# Reading a nanobody interface on a DUF3820 family protein

The surface this nanobody comes to cover is mostly helical, with a little loop and the start of the chain, and it mixes hydrophobic side chains with polar and charged ones. It belongs to a DUF3820 family protein from Bacteroidota, or possibly one domain of it.

Target sequence: MNKEILIEIVQTKMPFGKYKGVTIADIPVHYLEWFKSKGFPQGKLGILLSTTLEIKSNGLEEIIYNLKKLYGNKD

Starting nanobody: QVQLVESGGGLVQAGGSLRLSCAASGYTGGINKMGWFRQAPGKEREGVAAMYVRFGFTLYADSVKGRFTISRDKGKNTVYLQMDSLKPEDTATYYCAAEERLSRTDSIIHWGQGTQVTVSS

Predicted structure:
Amino acid sequence: MNKEILIEIVQTKMPFGKYKGVTIADIPVHYLEWFKSKGFPQGKLGILLSTTLEIKSNGLEEIIYNLKKLYGNKD
Amino acid sequence: QVQLVESGGGLVQAGGSLRLSCAASGYTGGINKMGWFRQAPGKEREGVAAMYVRFGFTLYADSVKGRFTISRDKGKNTVYLQMDSLKPEDTATYYCAAEERLSRTDSIIHWGQGTQVTVSS
């Protein structure tokens, strides 16, 4: 897992669907599980979604908290 | 039974360097996080550096940023702490710690026996 992917999950917004406009890292685990069951999108977006699910499924949400502090959008 | 074996401690002059290592064995679950804590006499144990091994994400105490670097061997649960520009204030017993994931919400923290680092003026 490279550092760039981790930074991007707190800087990238979902481009479509129920959570359009929501930062990838904030998408609920149940939606990410549903997405996995249907197959994640190809390319970067799929990597971001699957990485976020992996963090949340392992109880490692503190990684997201720290990434937001270090690299989150300036708002 | 999870076991953590530290090595690399010793006596060094201020401004010098040491490299600690910690090898984990005996785990049956996944190791999510490995890191280093330290405790000086009369002080509380404090976190120094941690790595979320699956993600390569690292955190450092403010007091050691820019001087200490945590790293790992690929394919092994062995982590290293490179300690540069050492100060007398860094003198402590350094403990390796590993978080073994038991379930989504449950984990257990394993501790090594500690290795002494002494930095002389």

Numbering runs sequentially along each chain, not by an antibody scheme, and all substitutions are in the nanobody. The structures and binding effects are computed and would need testing in the laboratory. The starting design has no reliably modelled position on the target.

## N32Y and F55W

What happens with larger aromatics from N32Y in CDR1 and F55W in CDR2? Predicted binding is greatly improved.

The nanobody now settles in a defined position. Its Y32 lies against target N58 and L60. Its W55 touches target M1, L6, E54, I55, L60 and I63, and forms a backbone-to-backbone hydrogen bond with target K3. The broad indole ring probably suits this largely hydrophobic patch, though the substitutions cannot be credited separately. Both carry forward.

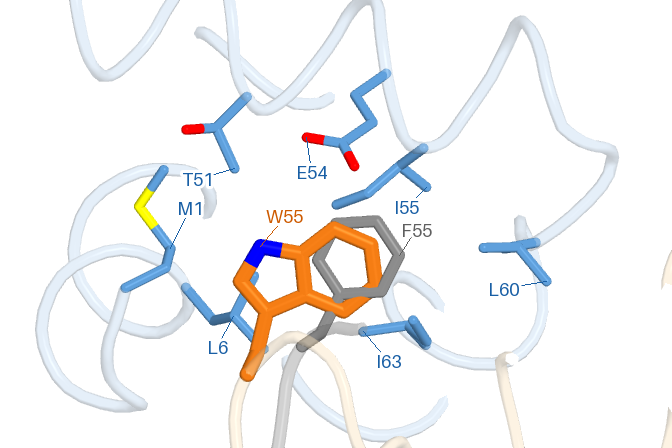
F55W is shown among target M1, L6, I55, L60 and I63, with the old side chain gray, the new one orange and target residues blue. In every panel, a dashed line is a polar contact in that particular model; some don't hold up in repeat predictions, and the text doesn't count them.

## Y52V, W55Y and R104Q

How does the best design so far take Y52V and W55Y in CDR2, with R104Q in CDR3? It becomes a much poorer predicted binder.

Binder Y52 had hydrogen-bonded to target E62 and touched I63, while binder R104 met target S57. Valine is shorter and cannot make that bond, and tyrosine offers the hydrophobic patch less surface than W55. Either may explain why no dependable placement remains. The variant is dropped.

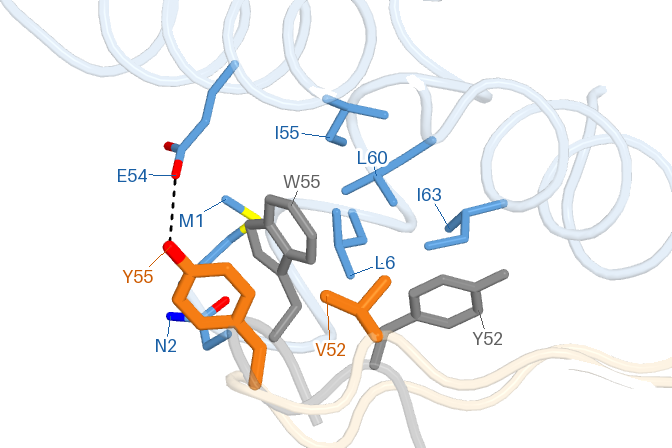
W55Y and Y52V appear with target M1, L6, I55, L60 and I63.

## Y52F, R54G and F57V

What do Y52F, R54G and F57V, all in CDR2, do together? They sharply reduce predicted binding.

Binder R54 had formed a salt bridge with target E54, and binder F57 had rested on target L6, I63, N66, L67 and L70. Glycine removes the charge, valine shrinks the hydrophobic surface, and F52 lacks the hydroxyl that bonded to target E62. Docking becomes uncertain, with no single cause identifiable, and none is kept.

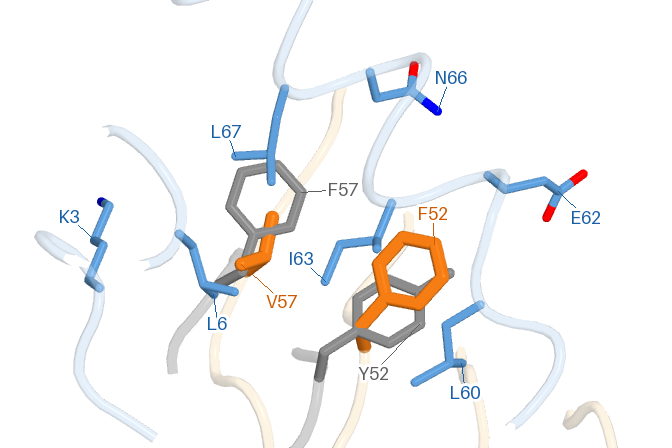
F57V and Y52F appear with target L6, E62, I63, N66 and L67.

## Y52S, W55F and R104K

Where do Y52S, W55F and R104K lead? Predicted binding is strongly reduced.

Lysine preserves the charge beside target S57, but serine removes the ring against target I63, and F55 restores the smaller starting residue. Lost aromatic packing plausibly explains the unsettled complex. The best design so far stands.

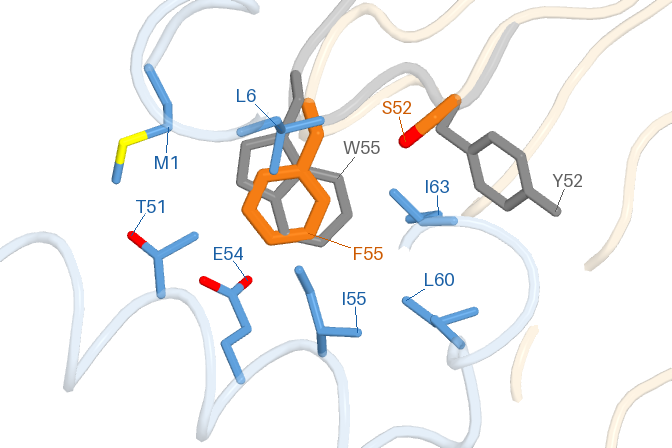
W55F and Y52S are overlaid on the earlier pose, with target L6, I55, L60 and I63.

## R54K, R101H and D106E

What comes of R54K in CDR2, with R101H and D106E in CDR3? The variant is a better predicted binder.

Binder K54 keeps the salt bridge to target E54 and the contact with M1. Binder H101, like the arginine, touches target L60 and hydrogen-bonds to the N58 backbone. Neither acid at binder position 106 steadily meets the target. A new hydrogen bond from binder Y32 to target E54 may contribute to the gain. All three carry forward.

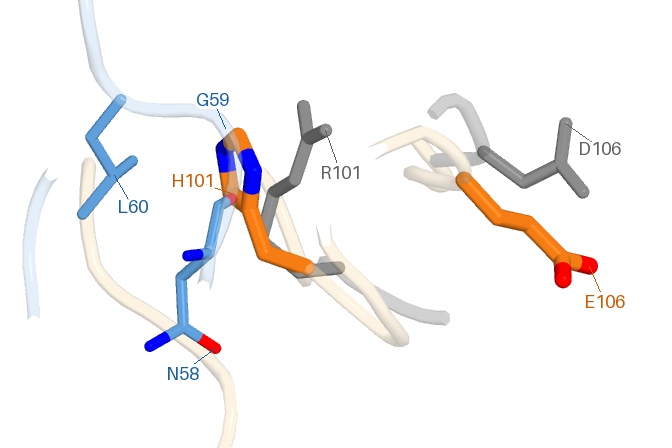
R101H and D106E are shown with target N58, G59 and L60.

## Y52F, G56E and I109T

How do Y52F and G56E in CDR2 combine with I109T in CDR3? Predicted binding is improved.

Binder F52 gives up the hydrogen bond to target E62 but still lies against E62 and I63, so the hydroxyl appears dispensable. Binder positions 56 and 109 make no lasting target contact before or after, leaving the gain unexplained by contacts. This becomes the best design so far.

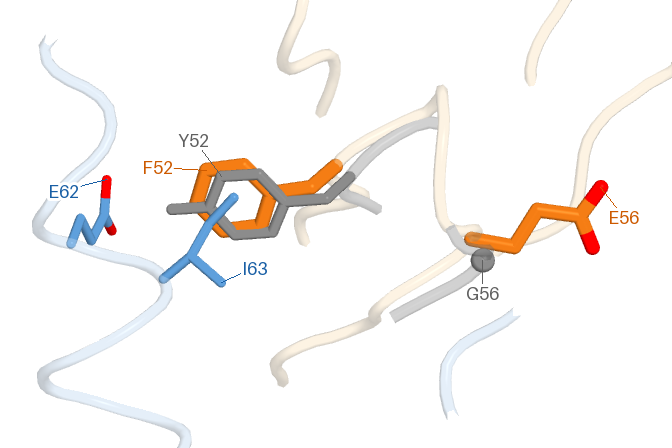
Y52F and G56E are shown with target E62 and I63.

## F57G, S103G and R104K

What follows from F57G, with S103G and R104K in CDR3? Predicted binding is heavily reduced.

Binder F57 had covered target K3, L6, I63, N66, L67 and L70. Binder S103 only grazed target S57, N58 and G59, while R104 touched target V29 and S57. Removing the phenyl ring is the likeliest reason the nanobody no longer docks convincingly. The variant is set aside.

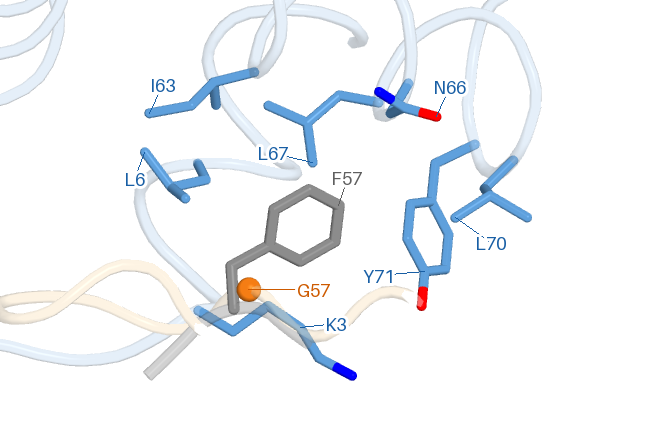
F57G is overlaid on the earlier pose, with target L6, I63, L67 and L70.

## Y32L, K33Q and F57G

And if F57G comes with Y32L and K33Q in CDR1? This is a far poorer predicted binder.

Binder Y32 had hydrogen-bonded to target E54 and N58, which a leucine side chain cannot do. Neutral glutamine cannot replace the salt bridge from binder K33 to target E62. With the F57 ring also gone, several losses could explain the uncertain placement. Nothing carries forward.

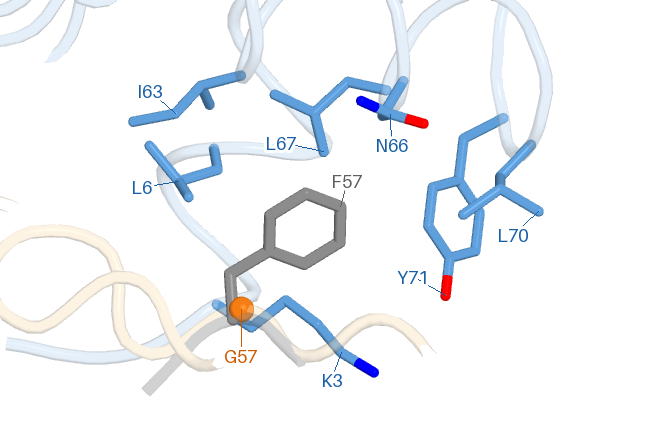
F57G is set on the earlier pose beside target K3, L6, I63, N66 and L67.

## Y32H, L59F and R104Y

How do three ring substitutions, Y32H, L59F in CDR2 and R104Y, fare? Predicted binding is greatly reduced.

Histidine may be too short to reproduce Y32's bonds to target E54 and N58. Phenylalanine adds bulk where binder L59 met target N66, and tyrosine removes the charge near target V29 and S57. No clear binding position emerges, and the variant is discarded.

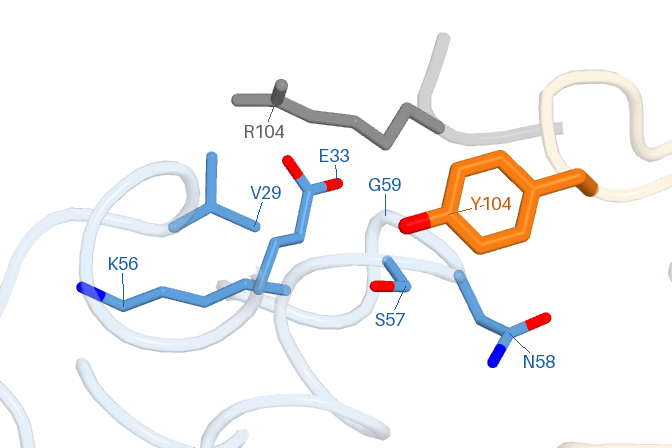
R104Y is overlaid on the earlier pose, with target V29, K56, S57 and N58.

## Y32F, H101A and R104N

What is the effect of Y32F, H101A and R104N? They make a much poorer predicted binder.

Phenylalanine lacks Y32's hydroxyl, alanine lacks the H101 ring that reached target N58 and L60, and asparagine is shorter than R104. Together they may loosen the hold around target S57 to L60, where the nanobody no longer sits reliably. None is retained.

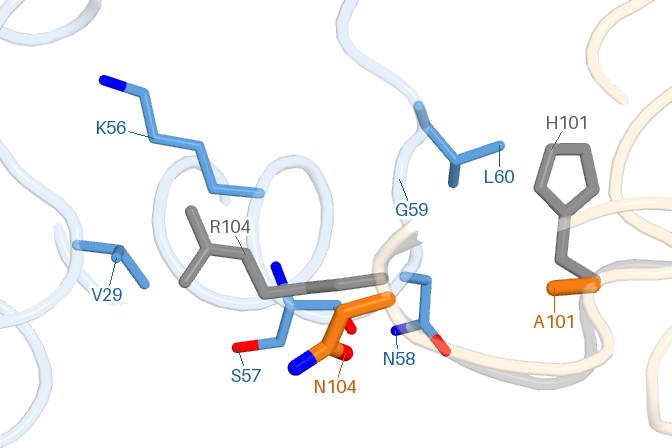
R104N and H101A are set on the earlier pose, with target V29, S57, N58 and L60.

## Y32G, K33D and S103Q

What about Y32G, K33D and S103Q? Predicted binding is sharply reduced.

Glycine removes the ring against target E54, N58 and L60. Aspartate puts a negative charge where binder K33 paired with target E62, probably turning attraction into repulsion. Glutamine enlarges a residue that was scarcely in contact. The complex is poorly defined, and the variant is dropped.

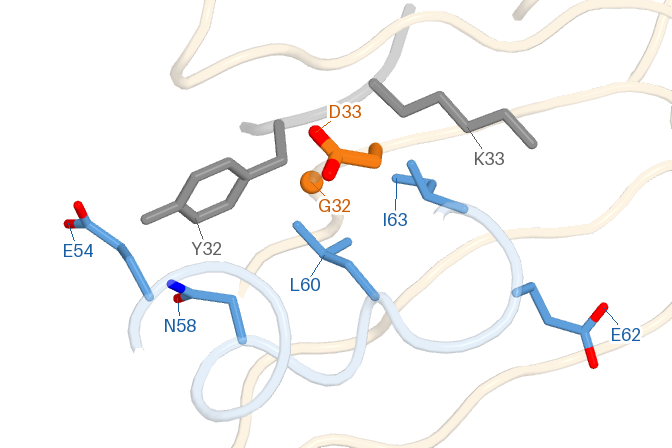
Y32G and K33D appear with target E54, N58, L60 and E62.

## Y32N, F57L and R104K

How does the design respond to Y32N, F57L and R104K? It is a far poorer predicted binder.

Binder position 32 returns to its short starting residue. Leucine keeps position 57 hydrophobic but may cover target L6, I63, L67 and L70 less fully, while lysine retains R104's charge. Docking is again unreliable, so the best design so far stays.

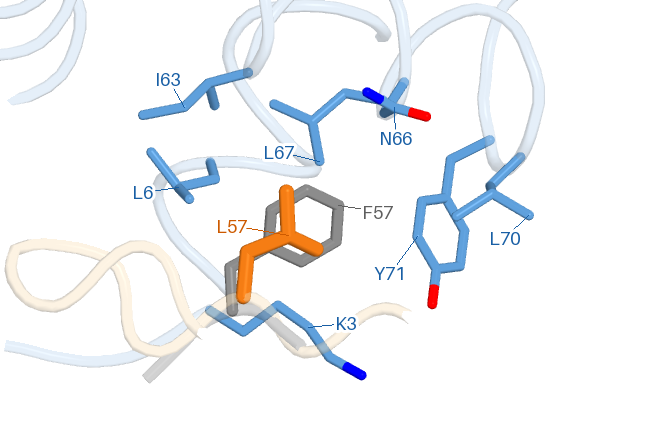
F57L is overlaid on the earlier pose, with target L6, I63, L67 and L70.

## Y32W, F57N and L59Y

What do Y32W, F57N and L59Y bring? Predicted binding is strongly reduced.

Asparagine offers a polar amide to the target leucines that binder F57 covered, probably a poor match. Tryptophan changes the shape and bonding groups beside target E54 and N58, and tyrosine adds bulk near target N66. The placement becomes doubtful, and all three are left behind.

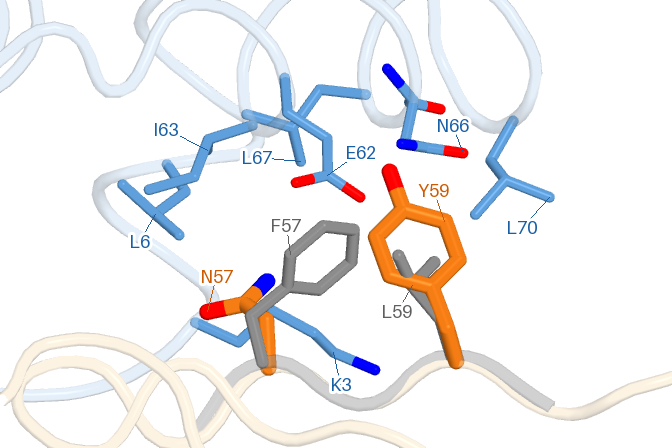
F57N and L59Y are set on the earlier pose, with target L6, I63, N66 and L67.

## Y32L, L59I and R104F

How do the hydrophobic substitutions Y32L, L59I and R104F turn out? They yield a much poorer predicted binder.

Isoleucine is a modest change beside target N66. The others strip polar groups from binder residues facing target E54, N58 and S57, which may be why no firm placement is found. The variant is not kept.

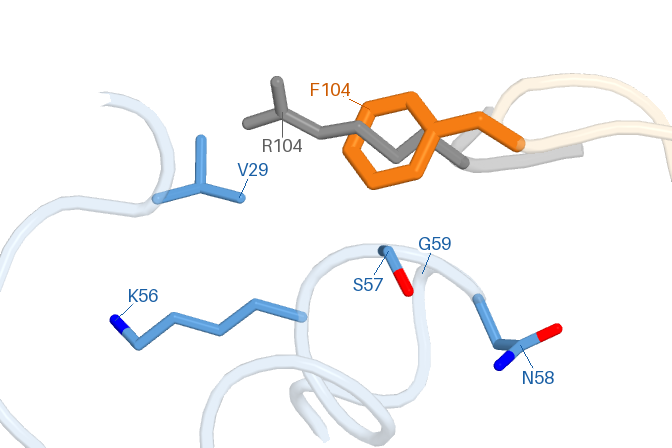
R104F is shown with target V29, K56, S57 and N58.

## Y32W and L59P

What happens with just Y32W and L59P? Predicted binding is heavily reduced.

Tryptophan may not fit where binder Y32 bonded to target E54 and N58. Proline could distort the binder backbone near F57, besides altering the contact with target N66. Either could unsettle the complex, as seen here, and neither carries forward.

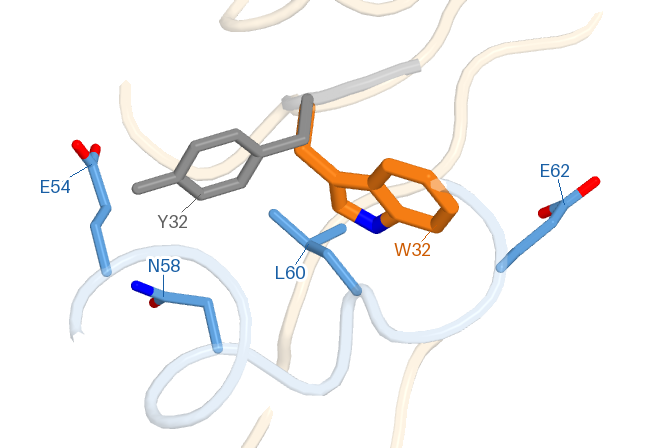
Y32W is overlaid on the earlier pose, with target E54, N58, L60 and E62.

## Y32N and K54I

What does pairing Y32N with K54I do? The result is a far poorer predicted binder.

Both binder residues had engaged target E54, Y32 by a hydrogen bond and K54 by a salt bridge. Asparagine probably falls short, and isoleucine has no charge, which may explain the ill-defined docking. The pair is dropped.

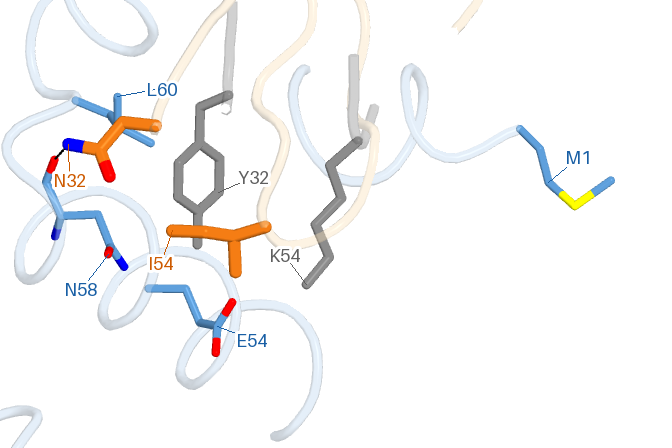
Y32N and K54I appear with target M1, E54, N58 and L60.

## F52L, L59F and S103G

Where do F52L, L59F and S103G leave the design? Predicted binding is greatly reduced.

The nanobody still docks, but its contacts shift. Binder L52 touches target I63 but no longer E62, F59 loses target N66, and G103 remains marginal. The salt bridge from binder K33 to target E62 disappears, as do the contacts of binder W55 with target I63 and binder F57 with target N66.

Binder F57 gains target Y71, and binder R104 bonds to the target K56 backbone, apparently without compensating. The residues at binder positions 52 and 59 may help seat their neighbors. The variant is set aside.

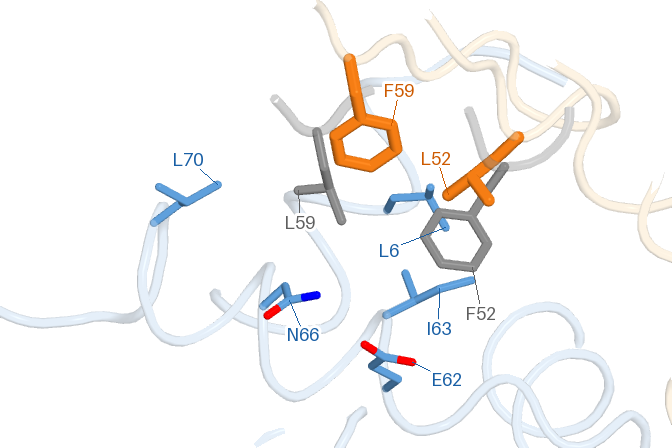
F52L and L59F are shown with target E62, I63, N66 and L70.

## What this target asks of a binder

The best design overall carries N32Y, Y52F, R54K, F55W, G56E, R101H, D106E and I109T. It is a far better predicted binder than the start, with a confidently modelled interface.

Final nanobody: QVQLVESGGGLVQAGGSLRLSCAASGYTGGIYKMGWFRQAPGKEREGVAAMFVKWEFTLYADSVKGRFTISRDKGKNTVYLQMDSLKPEDTATYYCAAEEHLSRTESITHWGQGTQVTVSS

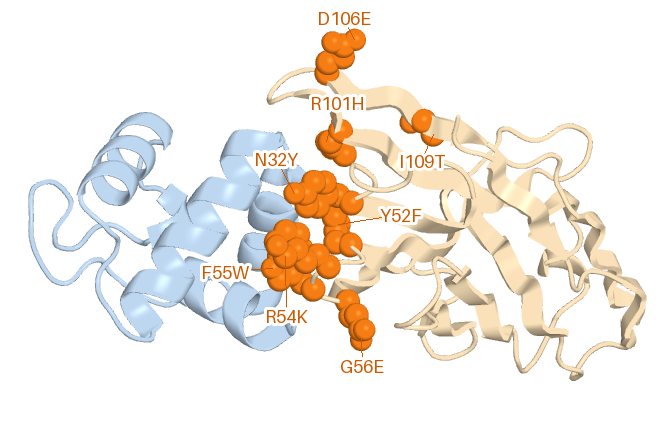
The final complex shows the target in pale blue and the binder in pale orange, with side chains that differ from the start as orange spheres.

Substitutions always came in groups, so each position's preference is an inference. The predictions favor an aromatic center in CDR2: W55 over target M1, L6, I55, L60 and I63, F57 over target L6, I63, L67 and L70, and phenylalanine or tyrosine at binder position 52 against target E62 and I63.

Around it, they favor binder Y32 bonding to target E54 and N58, lysine or arginine at binder position 54 for target E54, and binder K33 for target E62. Binder H101 meets the target N58 backbone, binder R104 lies on target V29 and S57, and binder L59 on target N66. Binder E99 sits near the like-charged target E62, a possible weak point that no variant tests.

The predictions disfavor variants that shrink the aromatic center, remove the positive charges facing the target's glutamates, or replace binder Y32, L59 or R104, even with similar side chains.